The starting design is an antibody Fv that sits against the strands and neighboring loops of a 7TM-DISM receptor extracellular domain-containing protein from Gammaproteobacteria.

Target sequence: MPLLISLLLLMLSLGTQAEEIPDNEVLTLDDPIPGSLYLEFTDADDLLPKIGDFKIISSLFMSNQLGERWATMTILNQSSSQRLLDRKYIVALFADGEKRHPVDIEHTFYGKEQITLIINFGKSKFPILRTEVRN

Starting design: VH: QVQLVQSGAEVKKPGSSVKVSCKASGGNFLISRISWVRQAPGQGLEYLGWILPVLDETKYNEKFKGRVTITADKSTSTAYMELSSLRSEDTAVYYCARFNDPYSGRKDRTYWGQGTMVTVSS VL: DVVMTQSPLSLPVTLGQPASISCRSSQSLLLYNGNNDLYWFQQRPGQSPRRLIYKASKRASGVPDRFSGSGSGTDFTLKISRVEAEDVGVYYCMQYLRQIATFGQGTKLEIK

Backbone model:
């Protein structure tokens, strides 16, 4: 019985020292990079044909001390019908020239619906410069 | 661990306003959609709306549009819900809640505040 | 608006027996990817609600396997295979279509 009491006291002590999530996982807004926007609008490239029904209204880039690169993206389904957004439709361009799809996204949009999503693009030493819809 | 702690109970007169606070800890407040839900005594749950703090983006239940204002203070990780032109039927427990945690990835967790009783009486 | 309708509103159950709660929506909750945008919550007396089921049929973390959800489109069911004393409370279905949630009226589960 003394071993169980000691283990219980140790468990209680550990419980009182429990912490919130580590600071290195907290996302913060990235500072603007010269030639990039705080919010990005990619629909101004009207010379490109619209292949899919999704349009990026804006992007806001974020990162944490682990080097994870995230974006808050407002996306519009321009179709009148329900559409599924998955990772293949979204690309981020990084400051080193790398292009990446999101790690894992899947979201169903109703017709004409506009949704703000929080999207993970994985770890990188380099910030995201812009996002695009790809087909 | 994510925790939502709400301000204390309030007693209000009809026609006044109430502002309930919801302090978030243990999560990424910036990207957490904070929802507000109320429950009148002995009644069911009723959704008011949400805020996404990083954009100050809000969406309101049309029933309450014009009377409810949801805001966030990013520096204190605190969301607020203000309900104006109070009536006796606004007497309820007001909850803040977070239905999704984007940092948890595939974890589908929901967190609720402890609730704030708002009583509207003469 | 999406209207959610539960039945029964009151459900007295003998301890150890099964329980079944129905939820119907005024619009289809079936999404293009085959999932249904339907959630079940439990609110024990004096407590905040907790989520039991998401996507109509998936148990949330920490929910006992005696809870199961089924259904598609407009008709959904929450089942408790063997009711225990701790299951007393009110059960709500919820949808989150167009980013504005609506709840069913609630089903109060009581032990006879």
């Amino acid at each position: 019985m003394p071993l169980l009491i000691s283990l219980l006291l140790l468990m209680l002590s550990l419980g009182t020292q429990a912490e919130e999530i580590p600071d290195n996982e907290v996302l913060t807004l990235d500072d603007p990079i010269p030639g990039s926007l705080y919010l990005e609008f990619t629909d101004a490239d009207d010379l490109l044909p619209k292949i899919g029904d999704f349009k990026i209204i804006s992007s806001l880039f974020m990162s944490n001390q682990l080097g994870e690169r995230w974006a808050t993206m407002t996306i519009l389904n321009q179709s009148s019908s329900q559409r599924l957004l998955d990772r293949k439709y979204i690309v981020a361009l990084f400051a080193d020239g790398e292009k990446r799809h999101p790690v894992d996204i899947e979201h169903t949009f109703y017709g004409k619906e506009q949704i703000t999503l929080i999207i993970n693009f994985g770890k990188s030493k380099f910030p995201i410069l812009r996002t695009e819809v790809r087909n | 661990q994510v925790q939502l702690v709400q301000s204390g109970a309030e007693v209000k007169k009809p026609g006044s306003s109430v502002k309930v606070s919801c302090k978030a800890s243990g999560g990424n407040f910036l990207i957490s959609r904070i929802s507000w839900v109320r429950q009148a005594p002995g009644q069911g749950l009723e959704y008011l709306g949400w805020i996404l703090p990083v954009l100050d983006e809000t969406k309101y239940n049309e029933k309450f549009k014009g009377r409810v204002t949801i805001t966030a203070d990013k520096s204190t990780s605190t969301a607020y819900m203000e309900l104006s032109s109070l009536r006796s039927e606004d007497t309820a427990v007001y909850y803040c809640a977070r239905f999704n945690d984007p940092y948890s990835g595939r974890k589908d967790r929901t967190y609720w505040g402890q609730g704030t009783m708002v009583t509207v009486s003469s | 608006d999406v209207v959610m309708t539960q039945s029964p509103l009151s459900l007295p159950v003998t301890l150890g027996q099964p329980a079944s709660i129905s939820c119907r929506s005024s619009q289809s909750l079936l999404l293009y990817n085959g999932n249904n945008d339907l959630y079940w919550f439990q609110q024990r007396p004096g407590q905040s609600p907790r989520r039991l089921i998401y996507k109509a049929s998936k148990r949330a973390s920490g929910v006992p396997d005696r809870f199961s959800g089924s259904g598609s489109g407009t008709d959904f069911t929450l089942k408790i295979s063997r009711v225990e004393a701790e299951d007393v409370g009110v059960y709500y279905c919820m949808q989150y279509l167009r980013q504005i949630a609506t709840f069913g009226q609630g089903t109060k589960l009581e032990i006879k």

Binder residues are marked VH or VL, and numbering is sequential along each chain. VH lays nonpolar side chains against target Leu29, Met62, Thr72 and Ile118, while VH Arg33 and Glu57 hydrogen-bond to target Thr116. VL gathers around target Tyr110 and reaches target Gln82. All structures and effects of swaps here are inferred by computation, not measured. Each trial alters the template, meaning the best design so far.

If the VL Leu97Asn variant were made, would it be expected to lose grip on the target?

Yes, its predicted grip loosens. In CDR-L3, VL Leu97 rests against target Tyr110, whereas asparagine only grazes that ring and target Glu113. A polar amide is probably a poorer partner for the aromatic surface. The leucine stays.

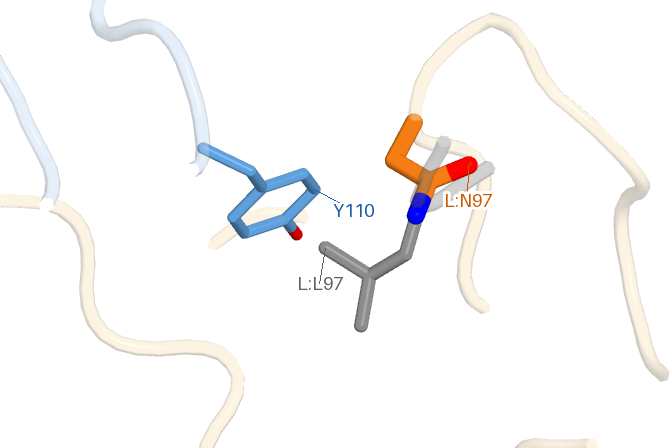
VL Leu97Asn is shown with the old side chain in gray, the new one in orange and target Tyr110 in blue. Dashes in these pictures mark polar contacts in a single prediction; a bond that most other predictions lack is treated as absent in the text.

How is the VL Tyr32Val variant predicted to bind compared with the template?

It is predicted to bind more tightly and becomes the template. This CDR-L1 position keeps its backbone hydrogen bond and packing with target Gln82 but gives up target Leu84. A compact side chain may fit more easily, though the contacts alone do not explain the gain.

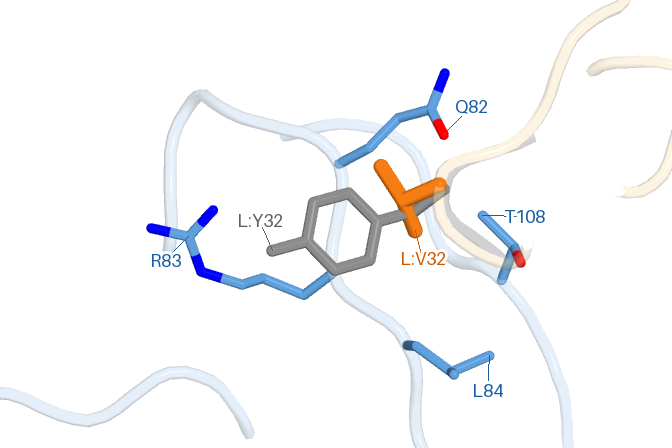
VL Tyr32Val is shown with target Gln82, Arg83, Leu84 and Thr108.

Which is expected to bind more tightly, the template or a variant with VH Ile31Tyr and VL Arg98Asn?

The template, by a large predicted margin. In CDR-H1, VH Tyr31 keeps the isoleucine's contacts with target Met62 and Ile118 and adds target Leu27. In CDR-L3, VL Asn98 lies against target Tyr110 as arginine does. However, the binder shifts, parting VH Val54 from target Thr72 and VH Tyr103 from target Glu25. The bulky ring may be responsible, but neither swap is tested alone.

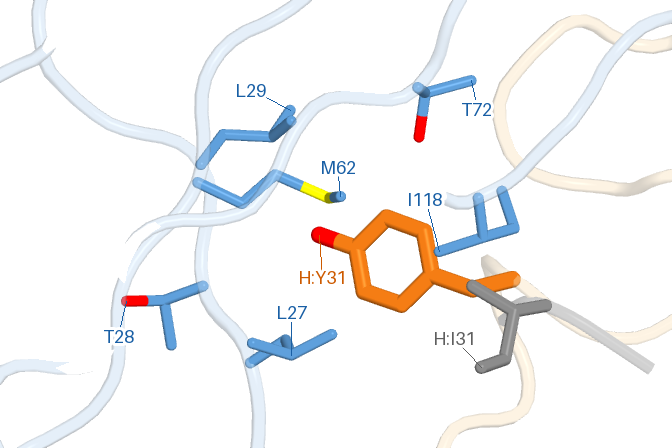
VH Ile31Tyr is shown among target Leu27, Leu29, Met62, Thr72 and Ile118.

Does pairing VH Glu57Thr with VH Arg106Thr reduce the binder's modelled hold?

Yes, the predicted hold is reduced. In CDR-H2, the shorter VH Thr57 loses the glutamate's hydrogen bond to target Thr116. In CDR-H3, VH Thr106 meets target Trp70, where arginine has no lasting partner. VH Gln1 also gains target Gln17, while VH Tyr103 leaves target Glu25 and Leu27. The missing hydrogen bond is a plausible cost, although the two swaps cannot be separated.

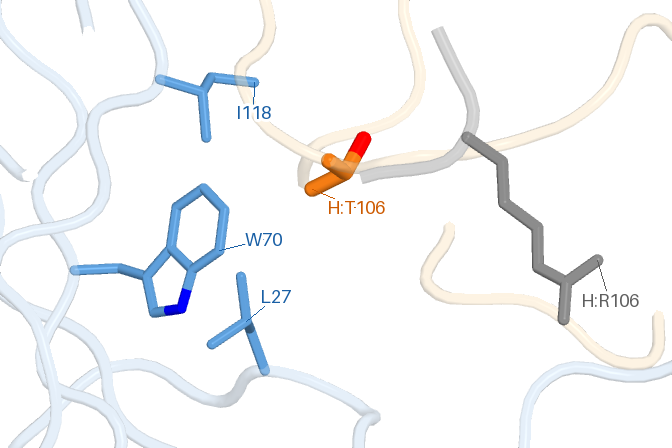
VH Arg106Thr is shown near target Leu27, Trp70 and Ile118, with the old binder laid onto the new pose.

Would a variant with VH Ile31Phe and VH Val54Ile be expected to lose grip?

Yes, its computed grip loosens. VH Phe31 keeps target Met62 but trades target Ile118 for Leu27 and Leu29. In CDR-H2, VH Ile54 touches target Leu29 instead of Thr72. VH Leu55 also loses target Thr72, and VH Tyr103 loses target Glu25. Both swaps add nonpolar bulk, which suggests that this patch has little room to spare.

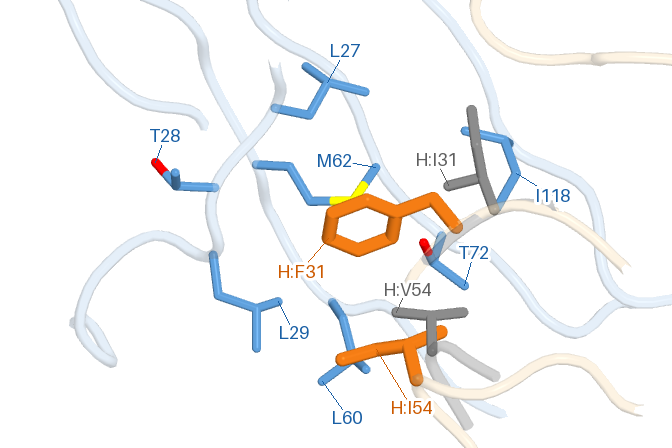
VH Ile31Phe and Val54Ile are shown with target Leu27, Leu29, Met62, Thr72 and Ile118.

How does predicted binding of the VH Gly26Tyr variant compare with the template's?

It is predicted to bind about as well, so the template stands. VH Gly26 in CDR-H1 skims target Glu19, Glu20 and Ile21, while tyrosine finds no stable contact. The pose moves, bringing VL Leu31 onto target Tyr110 and taking VH Tyr103 off target Glu25 and Leu27, changes that may offset each other.

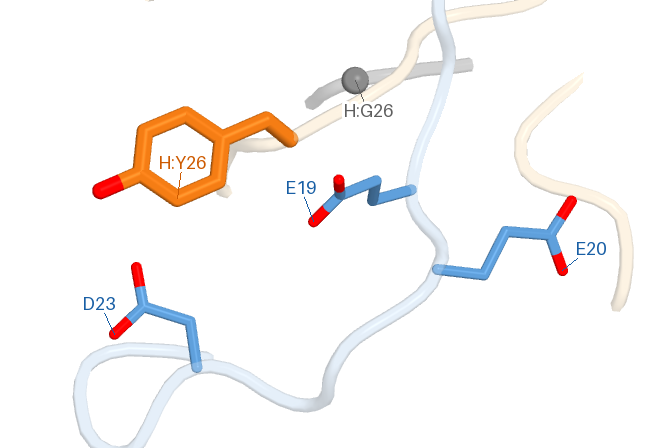
VH Gly26Tyr is shown with target Glu19, Glu20 and Asp23.

Between the VH Ile31Trp variant and the template, which has the tighter predicted binding?

The template does. Tryptophan keeps target Met62 and reaches Leu27 but loses Ile118. The binder resettles, with VH Val2 and Asn28 meeting target Ile21, VH Val54 leaving target Thr72, and VH Tyr103 moving from target Glu25 and Leu27 to Ile115. This single swap supports the inference from the tyrosine and phenylalanine variants that aromatic rings are too bulky here.

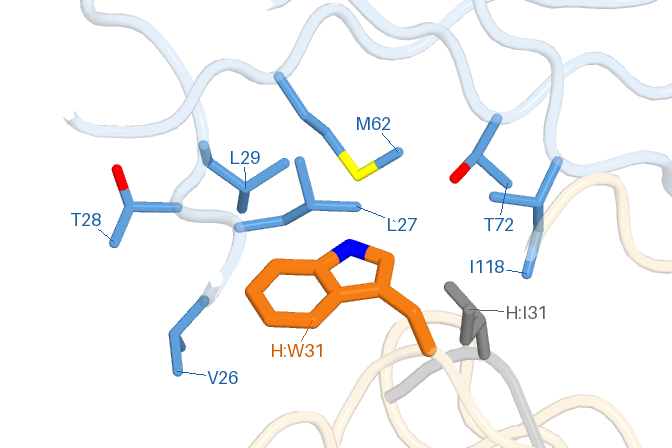
VH Ile31Trp is shown among target Leu27, Met62, Thr72 and Ile118.

Does VH Pro102Tyr reduce how well the binder is expected to hold the target?

No, the predicted hold becomes firmer, and this variant is the new template. VH Pro102 in CDR-H3 only brushes target Trp70. Tyrosine lies against target His107, Ile115 and Leu117 and forms a backbone-to-backbone hydrogen bond with target Ile118. VH Tyr103 moves from target Glu25 and Leu27 onto Ile118, and VH Ser104 hydrogen-bonds to the backbones of target Asp104 and Ile118. Replacing proline frees the backbone and supplies an amide hydrogen, probably helping the loop pair with the target strand while the ring covers its nonpolar side chains.

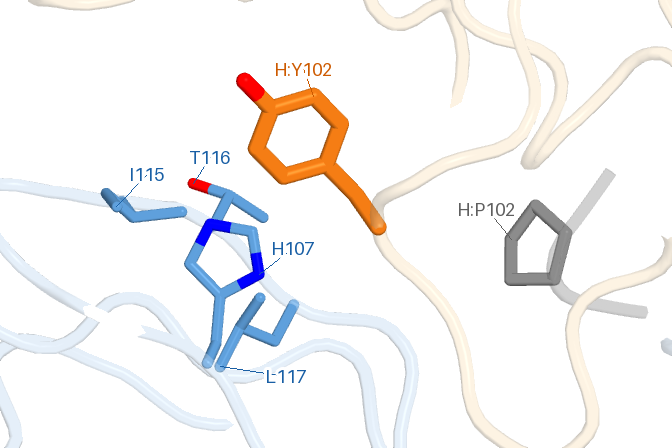
VH Pro102Tyr is shown with target His107, Ile115, Thr116 and Leu117, with the old binder laid onto the new pose.

If the VH Asn100Arg variant were made, would its modelled grip loosen?

No, its predicted grip stays about the same, and the swap is not kept. VH Asn100 in CDR-H3 has no regular target partner, and arginine only just reaches target His107. VH Ile31 gains target Leu27 while VH Leu55 loses target Thr72, apparently an even trade.

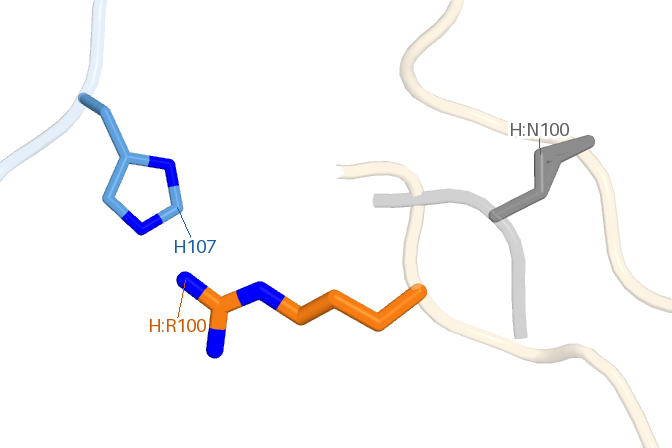
VH Asn100Arg is shown beside target His107.

How is the VH Asn28Val variant expected to bind relative to the template?

Its computed binding is much the same, leaving the template unchanged. VH Asn28 in CDR-H1 touches target Leu27 and hydrogen-bonds to its backbone. Valine's side chain cannot make that bond and settles against target Ile21, where nonpolar contact may compensate.

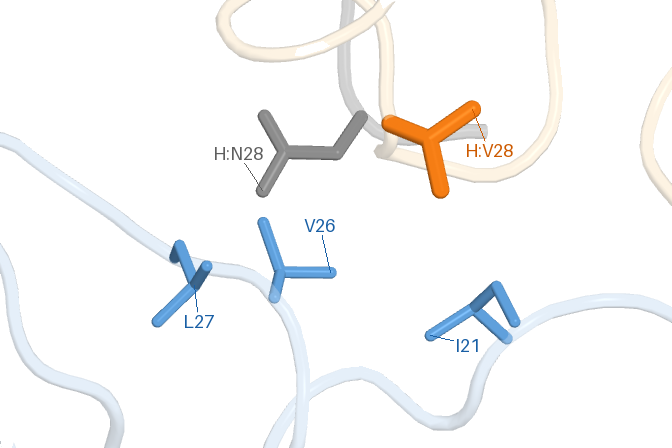
VH Asn28Val is shown with target Ile21, Val26 and Leu27.

Which is predicted to bind more tightly, a variant with VH Tyr102Arg and VH Arg109Tyr or the template?

The prediction favors the template. VH Arg102 merely grazes target His107 and Ile115, losing the ring's packing and the backbone bond to target Ile118. Further along CDR-H3, VH Tyr109 offers nothing in place of the arginine's salt bridge with target Glu19. VH Ser104 also leaves target Ile119. Either swap could account for the decline.

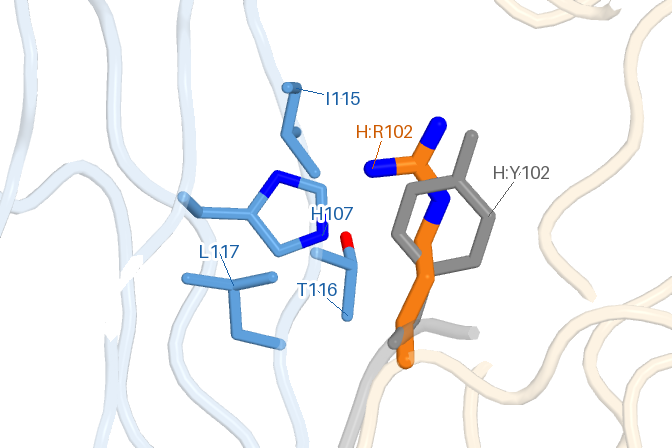
VH Tyr102Arg is shown with target His107, Ile115, Thr116 and Leu117.

Do VH Asp101Ser and VL Leu97Ile together reduce the computed hold?

No, the predicted hold is essentially unaffected, and neither is carried forward. The CDR-H3 swap removes only a faint contact with target His107. VL Ile97 covers target Tyr110 as leucine does, consistent with a preference for nonpolar side chains there. Elsewhere, VH Arg106 gains a salt bridge with target Glu25, and VH Ser104 loses target Ile119.

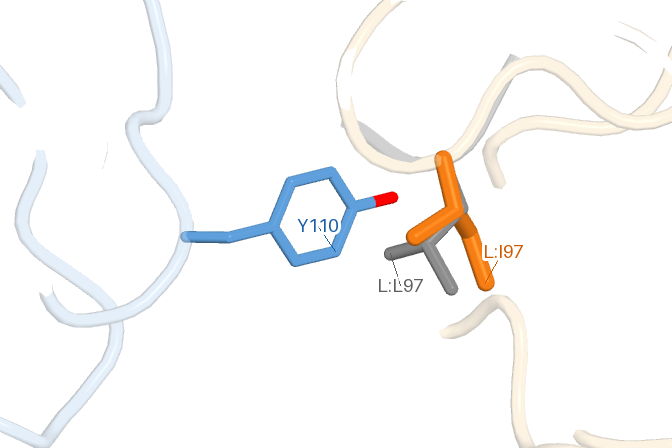
VL Leu97Ile is shown beside target Tyr110.

Would the VL Leu31Thr variant be expected to lose grip on the target?

No, its modelled grip is about the same, and the template stays. VL Leu31 in CDR-L1 spans target Thr108 and Tyr110, while the smaller threonine reaches only the former. The loss may be tolerated because CDR-L3 also covers target Tyr110.

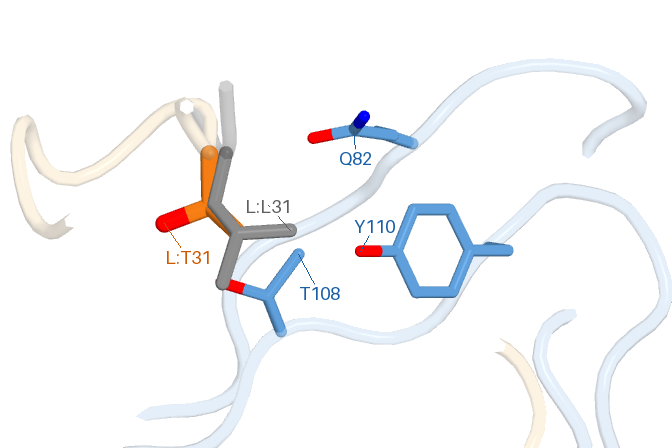
VL Leu31Thr is shown with target Gln82, Thr108 and Tyr110.

How is a variant with VH Phe99Leu and VH Asn100Arg predicted to bind compared with the template?

It is predicted to bind more tightly, and both CDR-H3 swaps enter the template. Neither side chain at VH position 99 makes lasting target contact, and VH Arg100 again just brushes target His107. As with the arginine alone, VH Ile31 gains target Leu27 and VH Leu55 loses target Thr72, but now VH Leu52 also meets target Ile118. Since VH Asn100Arg alone is neutral, VH Phe99Leu appears to matter, by itself or with the arginine, perhaps by changing how the loops settle.

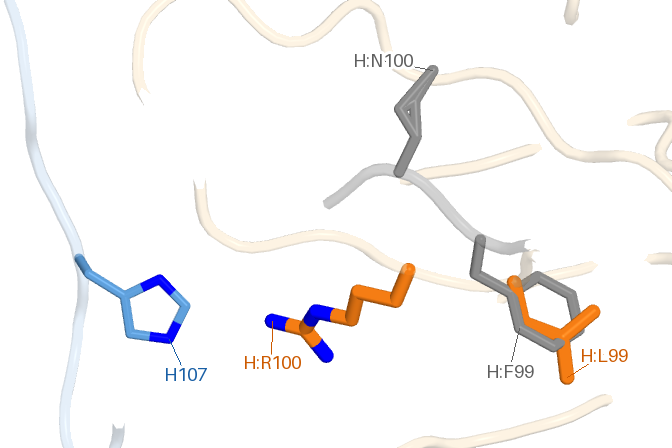
VH Phe99Leu and Asn100Arg are shown with target His107, with the old binder laid onto the new pose.

Which has the tighter expected binding, the template or a variant with VH Arg33Gln and VL Val32Tyr?

The template, as the variant's predicted binding is far weaker. In CDR-H1, VH Gln33 loses the arginine's hydrogen bond to the backbone of target Thr116, while VL Tyr32 keeps valine's contacts with target Gln82. VH Leu55 regains target Thr72, but VH Ser104 loses packing with target Ile119 and Asn120, and VL Gln99 loses its hydrogen bond to target Glu113. Tyrosine already ranks below valine at VL position 32, so the glutamine cannot take all the blame.

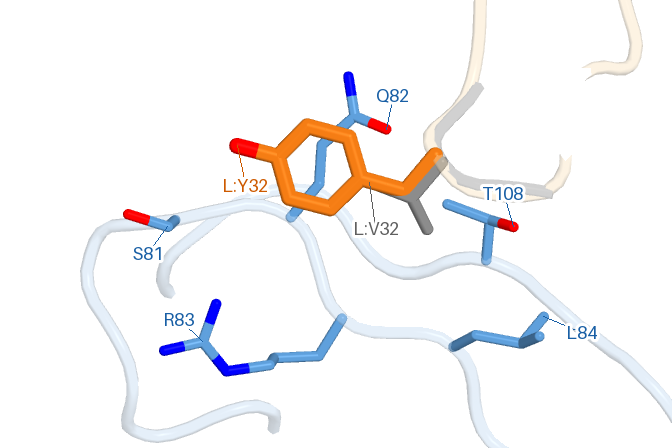
VL Val32Tyr is shown with target Ser81, Gln82, Arg83, Leu84 and Thr108.

The best design overall carries VL Tyr32Val with VH Phe99Leu, Asn100Arg and Pro102Tyr. It is predicted to bind far better than the start, with a confidently modelled interface.

Final design: VH: QVQLVQSGAEVKKPGSSVKVSCKASGGNFLISRISWVRQAPGQGLEYLGWILPVLDETKYNEKFKGRVTITADKSTSTAYMELSSLRSEDTAVYYCARLRDYYSGRKDRTYWGQGTMVTVSS VL: DVVMTQSPLSLPVTLGQPASISCRSSQSLLLVNGNNDLYWFQQRPGQSPRRLIYKASKRASGVPDRFSGSGSGTDFTLKISRVEAEDVGVYYCMQYLRQIATFGQGTKLEIK

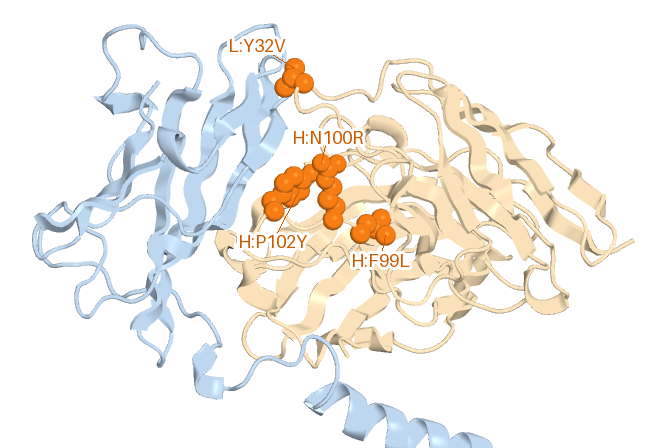
The final complex is shown with the target in pale blue, the binder in pale orange and the side chains that differ from the start as orange spheres.

The predictions favor a binder that engages the target strand from Glu113 to Asn120 through both packing and backbone hydrogen bonds. Tyrosine suits VH position 102, covering target His107, Ile115 and Leu117, while small, polar VH Ser104 bonds alongside. VH Arg33 and Glu57 offer long polar side chains to target Thr116, and VL Gln99 does so to target Glu113 and Gln114. Medium-sized aliphatic residues at VH positions 31, 52, 54 and 55 cover the adjoining, largely nonpolar surface, and VH Leu99 paired with Arg100 seems to help indirectly. In VL, compact Val32 is favored beside target Gln82, with leucine or isoleucine at VL position 97 against target Tyr110.

The predictions disfavor aromatic bulk at VH position 31, proline at VH position 102, tyrosine at VL position 32 and asparagine at VL position 97. Shortening VH Arg33 or Glu57, or placing arginine at VH position 102, also looks risky, though that evidence comes only from paired swaps.